# An antibody Fv against a thioredoxin fold protein

The target, a thioredoxin fold domain-containing protein: MKVLCPDCKVINNVDPERTGARCGKCKTPLVPEAPGYPMEISDAQFGQAVLKSQVPVLLDLWGQSCPPCRQLAPVLKELAKVYSGRLKVAKLNVEQQPQAAERFGIRGIPTLILFKDGKELARTAGFQPLNRLEVFVRAAL

The starting antibody Fv: VH: EVQLVQSGAEVKKPGASVKVSCKASGFTYNLGLSHWVRQRPGQGLEWIGWIRPQNGKTMFDPKFQGKARITVDASISTAYLELSRLRSDDTAVYYCSRNGMGYWGQGTLVTVSS VL: AVVMTQTPLSLPVTLGQPASISCKSSQSLLDSLGLNLLNWFQQRPGQSPKRLIYLASNRDSGVPDRFSGSGSGTDFTLKISRVEAEDLGVYYCWQSAQPPYTFGQGTKLEIK

A model of the two together, with the target as the first chain:
Amino acid sequence: MKVLCPDCKVINNVDPERTGARCGKCKTPLVPEAPGYPMEISDAQFGQAVLKSQVPVLLDLWGQSCPPCRQLAPVLKELAKVYSGRLKVAKLNVEQQPQAAERFGIRGIPTLILFKDGKELARTAGFQPLNRLEVFVRAAL
Amino acid sequence: EVQLVQSGAEVKKPGASVKVSCKASGFTYNLGLSHWVRQRPGQGLEWIGWIRPQNGKTMFDPKFQGKARITVDASISTAYLELSRLRSDDTAVYYCSRNGMGYWGQGTLVTVSS
Amino acid sequence: AVVMTQTPLSLPVTLGQPASISCKSSQSLLDSLGLNLLNWFQQRPGQSPKRLIYLASNRDSGVPDRFSGSGSGTDFTLKISRVEAEDLGVYYCWQSAQPPYTFGQGTKLEIK
């Protein structure tokens, strides 16, 4: 799998079954669970990917027919890069994976939910620029 | 702003049918399940069933199977509960509720008397 | 069907004092996502139910912080740290883990 170095942001290829991988350039320990890019997840993966995550998770509940969701996508890509190694950015398509949306009782999309240690810390709805998301996730870092 | 607005009170004779409406507004998409709940006079809440507005799939408490029918008209964002072969013990307030029961209609009193 | 048992069914309180309501289920309410599918509702006299707590412990929007939910699996508790006059009414737990989805019998919170 591809993993961005938390310090230099160089892409490394890492065997996800190995521990202790380091950046080939700067020798910083790599964190495959927070790889520096948004990860698509399903309802079946939710427990392991979100509730049992060893790093904080920002979960984007989104859909393809949602224009603000499409505007948010590049912002989340940049956020994941900036916080590689420290924050998992996960995306769940509620048009295909409806269970989490129903469980959390969301009224619309996009909805962003911040998790730490398997618990919801905060949520926000609608498009947010990068600087607002950086403030939003700080409570979990 | 999110609202669920139900149709007005109904008075029916035993053996008749009734159709209660629930119009939703303020939701961005048809997300989550649309539920119906009954409350008979002086009693607690009873779940009737749900419909998934996106595909029309339904599920019911077995005691309402064949008694209740739930439908949706997506073009006007409205869910319906139809009750058939009404009896006096069907007299109750009927609530619609949405999205994990985070939003509730005002309730519709259905009175069944001879 | 999953049986939801609330205790007590009637809870006389003095304003300003704490209150605690128990809800026990006949089966675990953990779902395949690892979430406890237990909710708490308040129904004030003459009003529609209002959700207070979802997923066992999350306060709904606009719910005062004197309300808290806890528990997992089969045993759940709703607490009110200091009862106010507006808190009087009937409280229901509700499970959505296994159809048919079932409510507890209700707990009437009333002035002593």

The site centers on two helical stretches of the target, one bearing Phe46, Leu51 and Lys52, the other running from Pro98 to Phe104. A loop carrying Gly105, Ile106 and Arg107 follows, and Glu120 and Arg123 lie on nearby strands.

Binder residues are marked VH or VL, and unmarked residues belong to the target. Numbering is sequential along each chain, not by an antibody scheme. All structures here are computed, and every verdict on binding is drawn from those models, not from measurement. Each mutant is built on and compared with the incumbent, the best design so far.

## CDR-L1 and its partner loops

My prediction is that VH Y29R + VL L33D + VL N58R leaves binding about unchanged. VH Arg29 gives up the tyrosine's hold on Ser65, Cys66 and Ile109. VL Asp33 trades packing on Phe46, Gln99 and Ala100 for contact with Leu51 and a salt bridge to Arg103, while VL Arg58 settles against Glu120. Gains and losses may cancel, and the starting design remains the incumbent.

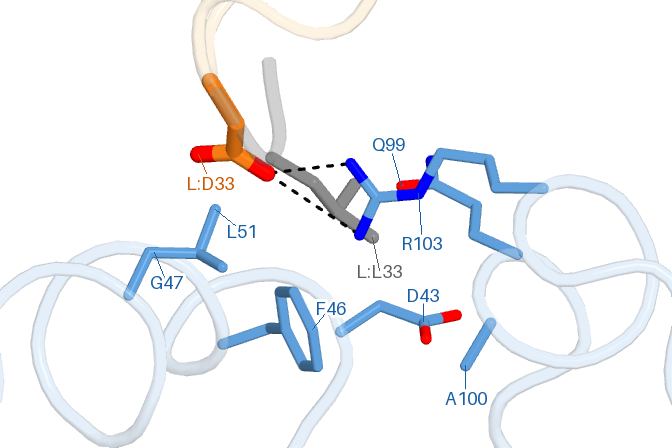
VL L33D near Phe46, Leu51 and Arg103, with the old side chain gray, the new one orange and target residues blue. Each close-up shows one of several predicted models, with close polar atoms joined by dashes; the text counts only contacts that most of the models share.

The VH Y29S + VL D31K + VL L35I mutant shows poorer predicted binding. VL Asp31 pairs with Arg103, whereas a lysine there shares the arginine's charge and finds no steady partner. VL Leu35 lies against Phe46, Leu51, Arg103 and Phe104, but isoleucine keeps only Phe46. VH Ser29 merely grazes Ile109. Any of these losses could contribute.

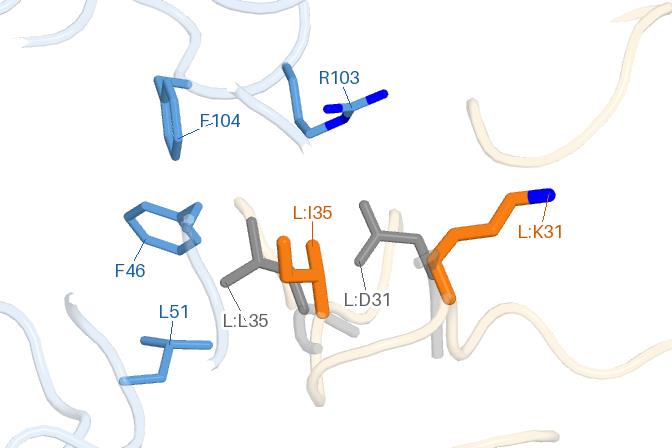
VL L35I and VL D31K, with Phe46, Leu51, Arg103 and Phe104.

VL L35D is likely to be highly detrimental to binding, relative to the incumbent. The model no longer places the antibody with confidence, so the new contacts cannot be read. The leucine covers a largely hydrophobic patch, where a carboxylate would probably shed water with little in return.

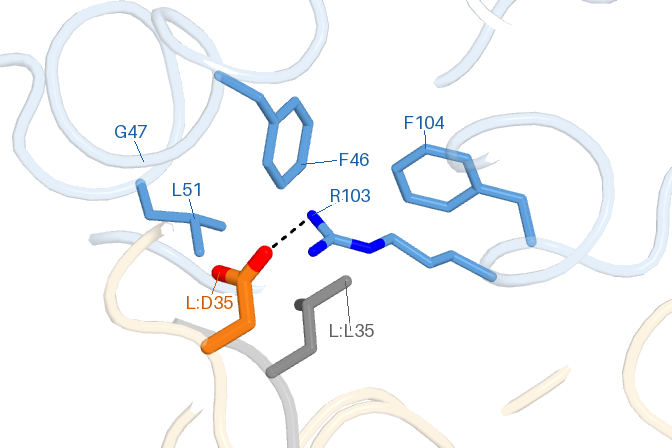
VL L35D beside Phe46, Leu51, Arg103 and Phe104.

Grafting VH L33Y + VH N99A + VL G34E onto the incumbent improves its modelled grip. VH Tyr33 keeps the leucine's packing and backbone hydrogen bond with Glu102. VH Ala99 exchanges the asparagine's hydrogen bond to the Ile106 backbone for packing on Gly105 and Arg107. VL Glu34 forms a salt bridge with Lys52, where glycine only brushed Leu51. The credit cannot be divided, and all three changes carry forward in the new incumbent.

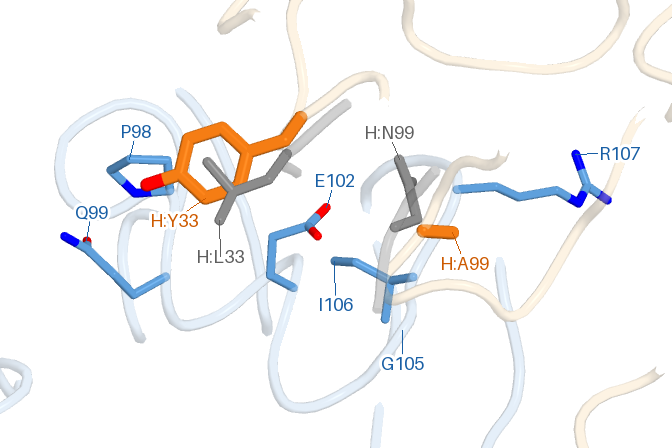
VH N99A and VH L33Y, with Glu102, Gly105, Ile106 and Arg107.

VL L35F is expected to weaken binding. In this incumbent VL Leu35 rests on Phe46 and Leu51, and phenylalanine reaches Arg103 and Phe104 as well, although VL Leu33 loses Arg103. The wider contact does not explain the result. Perhaps a rigid ring fits the patch less comfortably than leucine.

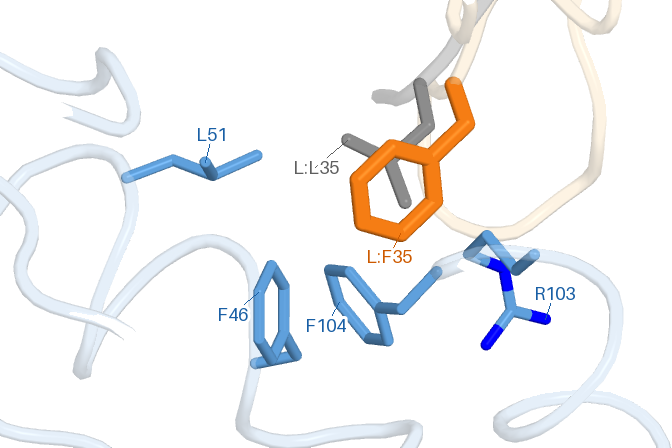
VL L35F among Phe46, Leu51, Arg103 and Phe104.

## The VH loops along the helix and Arg107 loop

My expectation is that VH A99Y weakens binding. Tyrosine packs on Ile106 and Arg107 but leaves Gly105. VH Tyr103 gains a hydrogen bond to Arg107, while the VH Gly26 backbone loses one and VH Leu31 comes off Ala101. The large ring seems to disturb how its neighbors meet the target.

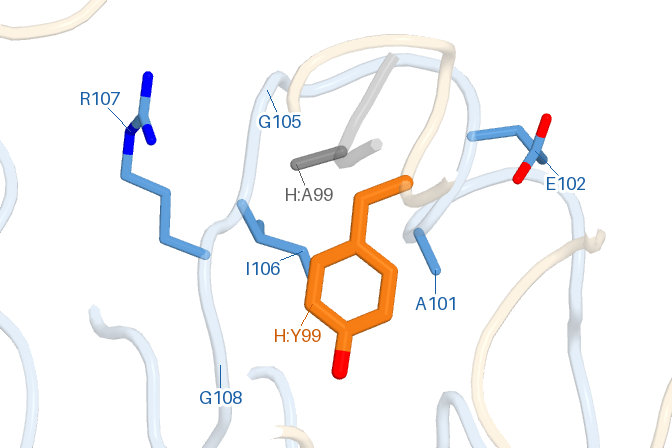
VH A99Y beside Gly105, Ile106 and Arg107.

The VH G32R mutant shows much poorer predicted binding. Glycine only skims Pro98, Ala101 and Glu102, and arginine does little more, forming no salt bridge with the glutamate. Meanwhile VH Leu31 loses Ala101, Ile106 and Gly108. Glycine probably supplies the room or backbone flexibility that lets this loop lie close.

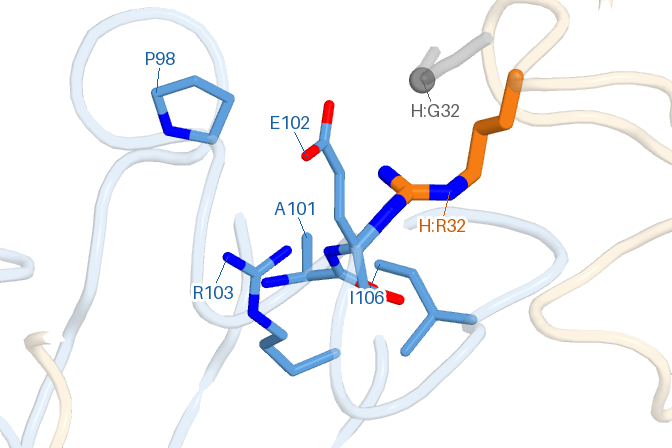
VH G32R near Pro98, Ala101, Glu102 and Ile106.

VH H35N + VH R52M + VL D31I is likely to be strongly detrimental to binding. The hydrogen bond from VH His35 to Glu102, the packing of VH Arg52 on Pro98 and the salt bridge from VL Asp31 to Arg103 all disappear. The replacements touch little or nothing, and the antibody shifts on the target. Polar pairing may help position it, but no single change can be blamed.

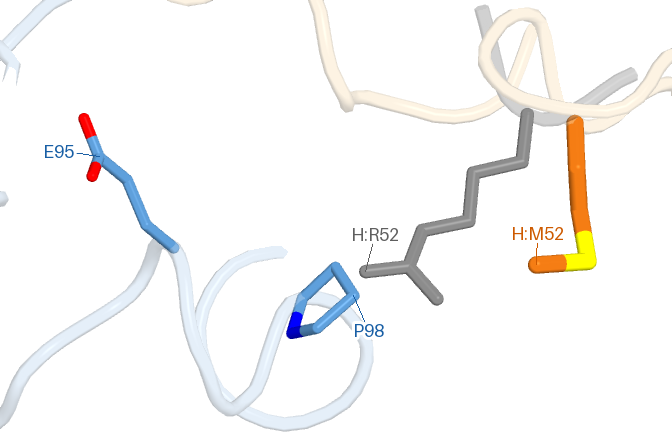
VH R52M, with Glu95 and Pro98.

## Around Glu102 and Arg103

Grafting VL L55N onto the incumbent loosens its modelled grip. Leucine packs on Arg103 and Phe104, and asparagine replaces this with a hydrogen bond to the Arg103 backbone. That bond apparently does not repay the lost nonpolar cover.

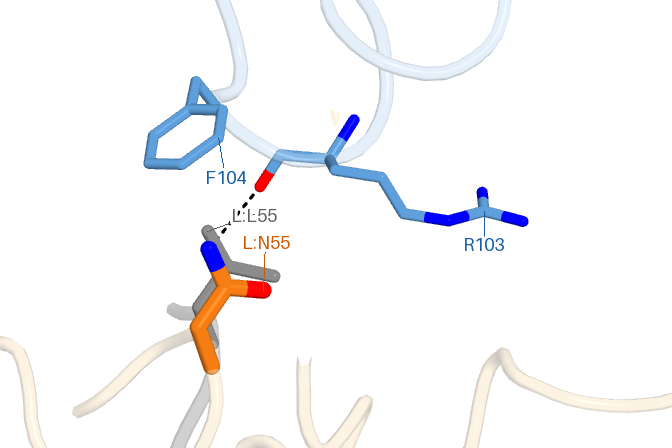
VL L55N beside Arg103 and Phe104.

VH Y33I + VH Q54R + VH A99T is expected to weaken binding. VH Ile33 loses the tyrosine's hold on Glu102. VH Arg54 finds no stable partner, though glutamine was at the edge of Glu95. VH Thr99 keeps Gly105 but exchanges Arg107 for Ile106. Both isoleucine and threonine branch close to the backbone, which may be awkward here, but neither is tested alone.

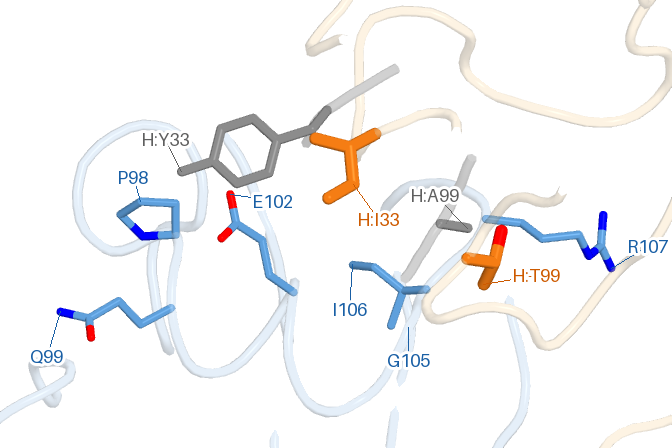
VH A99T and VH Y33I, with Glu102, Gly105, Ile106 and Arg107.

My prediction is that VL P99L leaves binding essentially unchanged. Neither side chain makes lasting contact with the target, which plausibly explains the tolerance despite some reshuffling elsewhere. The incumbent keeps its proline.

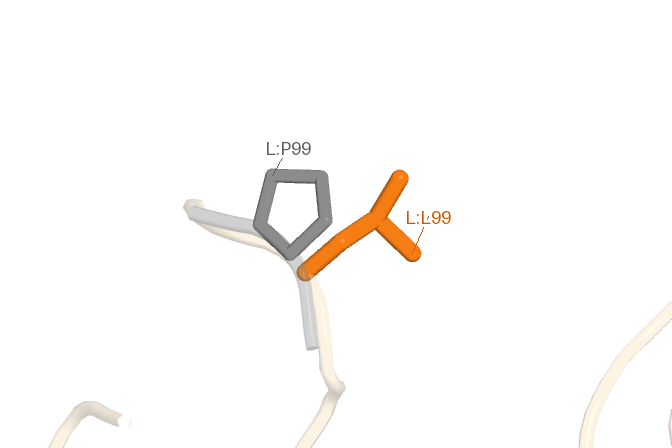
VL P99L, with no target residue close enough to draw.

The VL L37A mutant shows better predicted binding. Leucine packs on Arg103, while alanine hardly reaches it. Elsewhere, VL Leu33 moves from Arg103 to Gln99 and Ala100, and VH Thr28 gains a hydrogen bond to the Ile109 backbone. Removing bulk may let the whole Fv settle more favorably. This mutant becomes the incumbent.

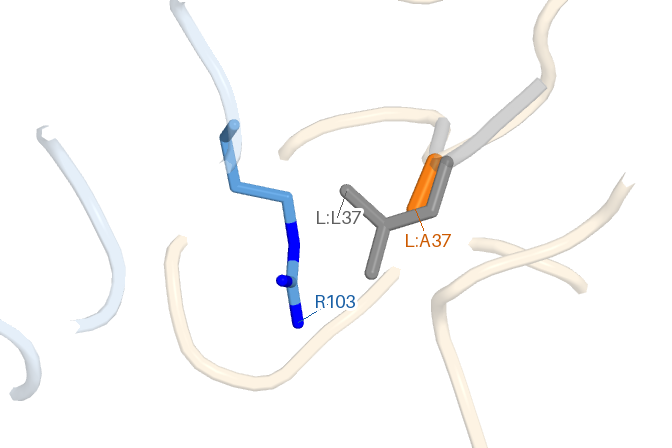
VL L37A beside Arg103.

## The VL framework and the flanking loops

VL Y54F is likely to be neutral for binding. This framework tyrosine packs on Phe104 and hydrogen bonds to Glu120 and Arg123. Phenylalanine keeps only the packing, so the hydroxyl's bonds appear to add little, perhaps because water can replace them. The incumbent stands.

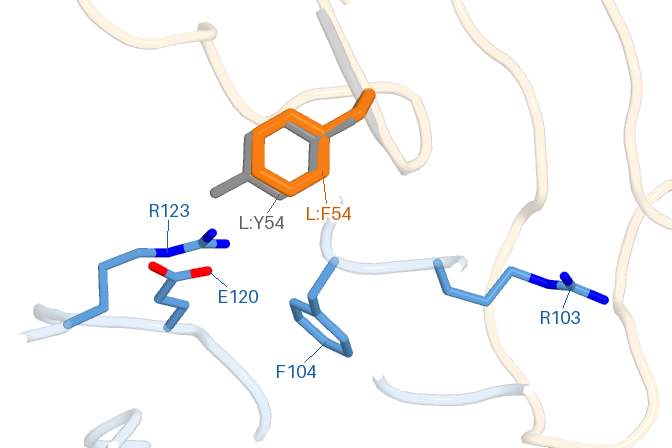
VL Y54F, with Phe104, Glu120 and Arg123.

Grafting VL Y54E onto the incumbent loosens its predicted grip. Glutamate still touches Phe104 and forms a salt bridge with Arg123, but it also sits near the like-charged Glu120. Since phenylalanine is tolerated, the cost probably comes from that repulsion, the missing ring, or both.

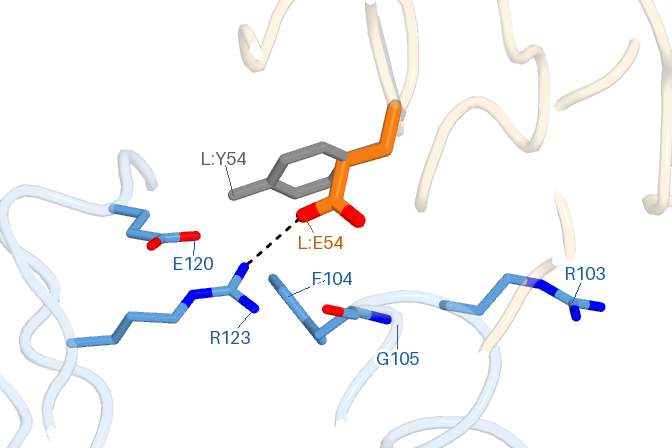
VL Y54E, with Phe104, Glu120 and Arg123.

VH G32H + VH R52H + VL S96W is expected to weaken binding. VH His32 adds hydrogen bonds to Glu102 and the Ile106 backbone, and VL Trp96 adds packing on Glu102 and Arg103. However, VH His52 loses the arginine's contacts with Glu95 and Pro98, and VH Gly26 and VH Thr28 lose their hydrogen bonds to Arg107 and Ile109. As with VH G32R, the surrounding loop rearranges, though here the cause is not isolated.

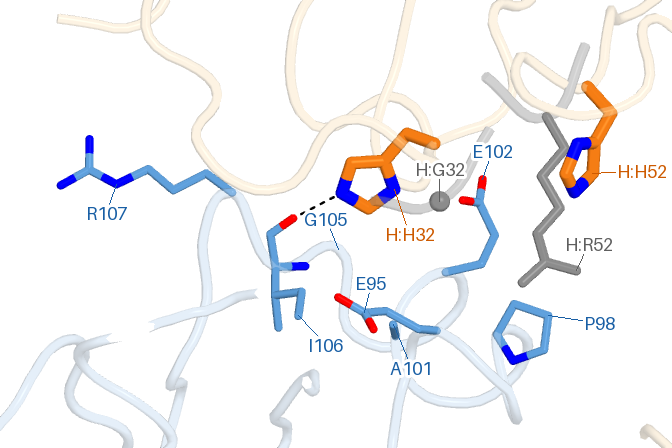
VH G32H and VH R52H, with Glu95, Pro98, Glu102 and Ile106.

My expectation is that VL E34M leaves binding about the same. Methionine keeps the contact with Gly47 and packs along Lys52 in place of the salt bridge. The charge therefore seems dispensable when another long side chain fills the space. The incumbent retains glutamate.

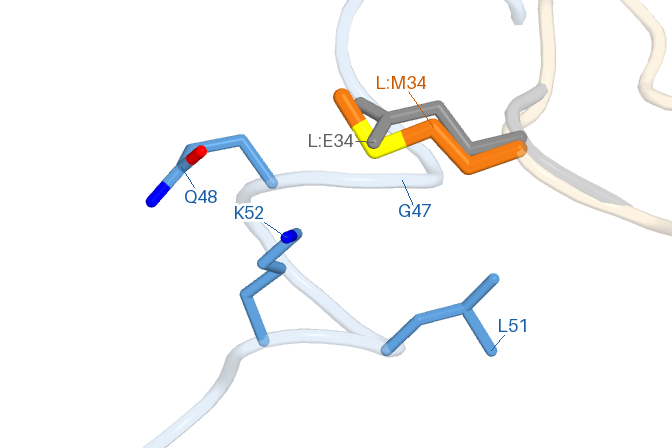
VL E34M beside Gly47 and Lys52.

## The whole interface

The best design carries VH L33Y + VH N99A + VL G34E + VL L37A. It is predicted to bind far better than the starting Fv, with a confidently modelled interface.

Its sequence: VH: EVQLVQSGAEVKKPGASVKVSCKASGFTYNLGYSHWVRQRPGQGLEWIGWIRPQNGKTMFDPKFQGKARITVDASISTAYLELSRLRSDDTAVYYCSRAGMGYWGQGTLVTVSS VL: AVVMTQTPLSLPVTLGQPASISCKSSQSLLDSLELNALNWFQQRPGQSPKRLIYLASNRDSGVPDRFSGSGSGTDFTLKISRVEAEDLGVYYCWQSAQPPYTFGQGTKLEIK

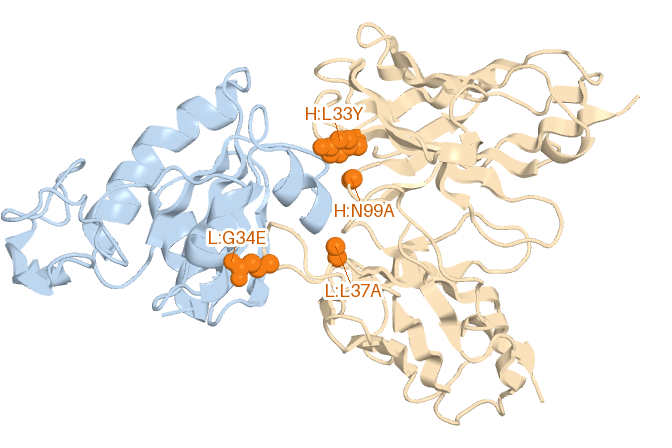
The final complex, with the target pale blue, the binder pale orange and side chains that differ from the start as orange spheres.

On the patch formed by Phe46, Leu51, Arg103 and Phe104, the predictions favor well-fitted nonpolar side chains. Leucine is preferred at VL 35 and VL 55, and either tyrosine or phenylalanine serves at VL 54. They disfavor acids at VL 35 and VL 54, a ring at VL 35, and asparagine at VL 55.

For the polar contacts, they favor keeping VL Asp31 opposite Arg103, VH Tyr33 and VH His35 at Glu102, and VH Arg52 by Glu95 and Pro98, although these positions are only changed in combination. Beside Lys52, VL 34 accepts glutamate or methionine.

They also favor small residues at close quarters: glycine at VH 32 and alanine at VH 99 and VL 37. Bulk at these positions is best avoided. On this target, an added contact is no guarantee of better predicted binding, especially when it displaces the contacts around it.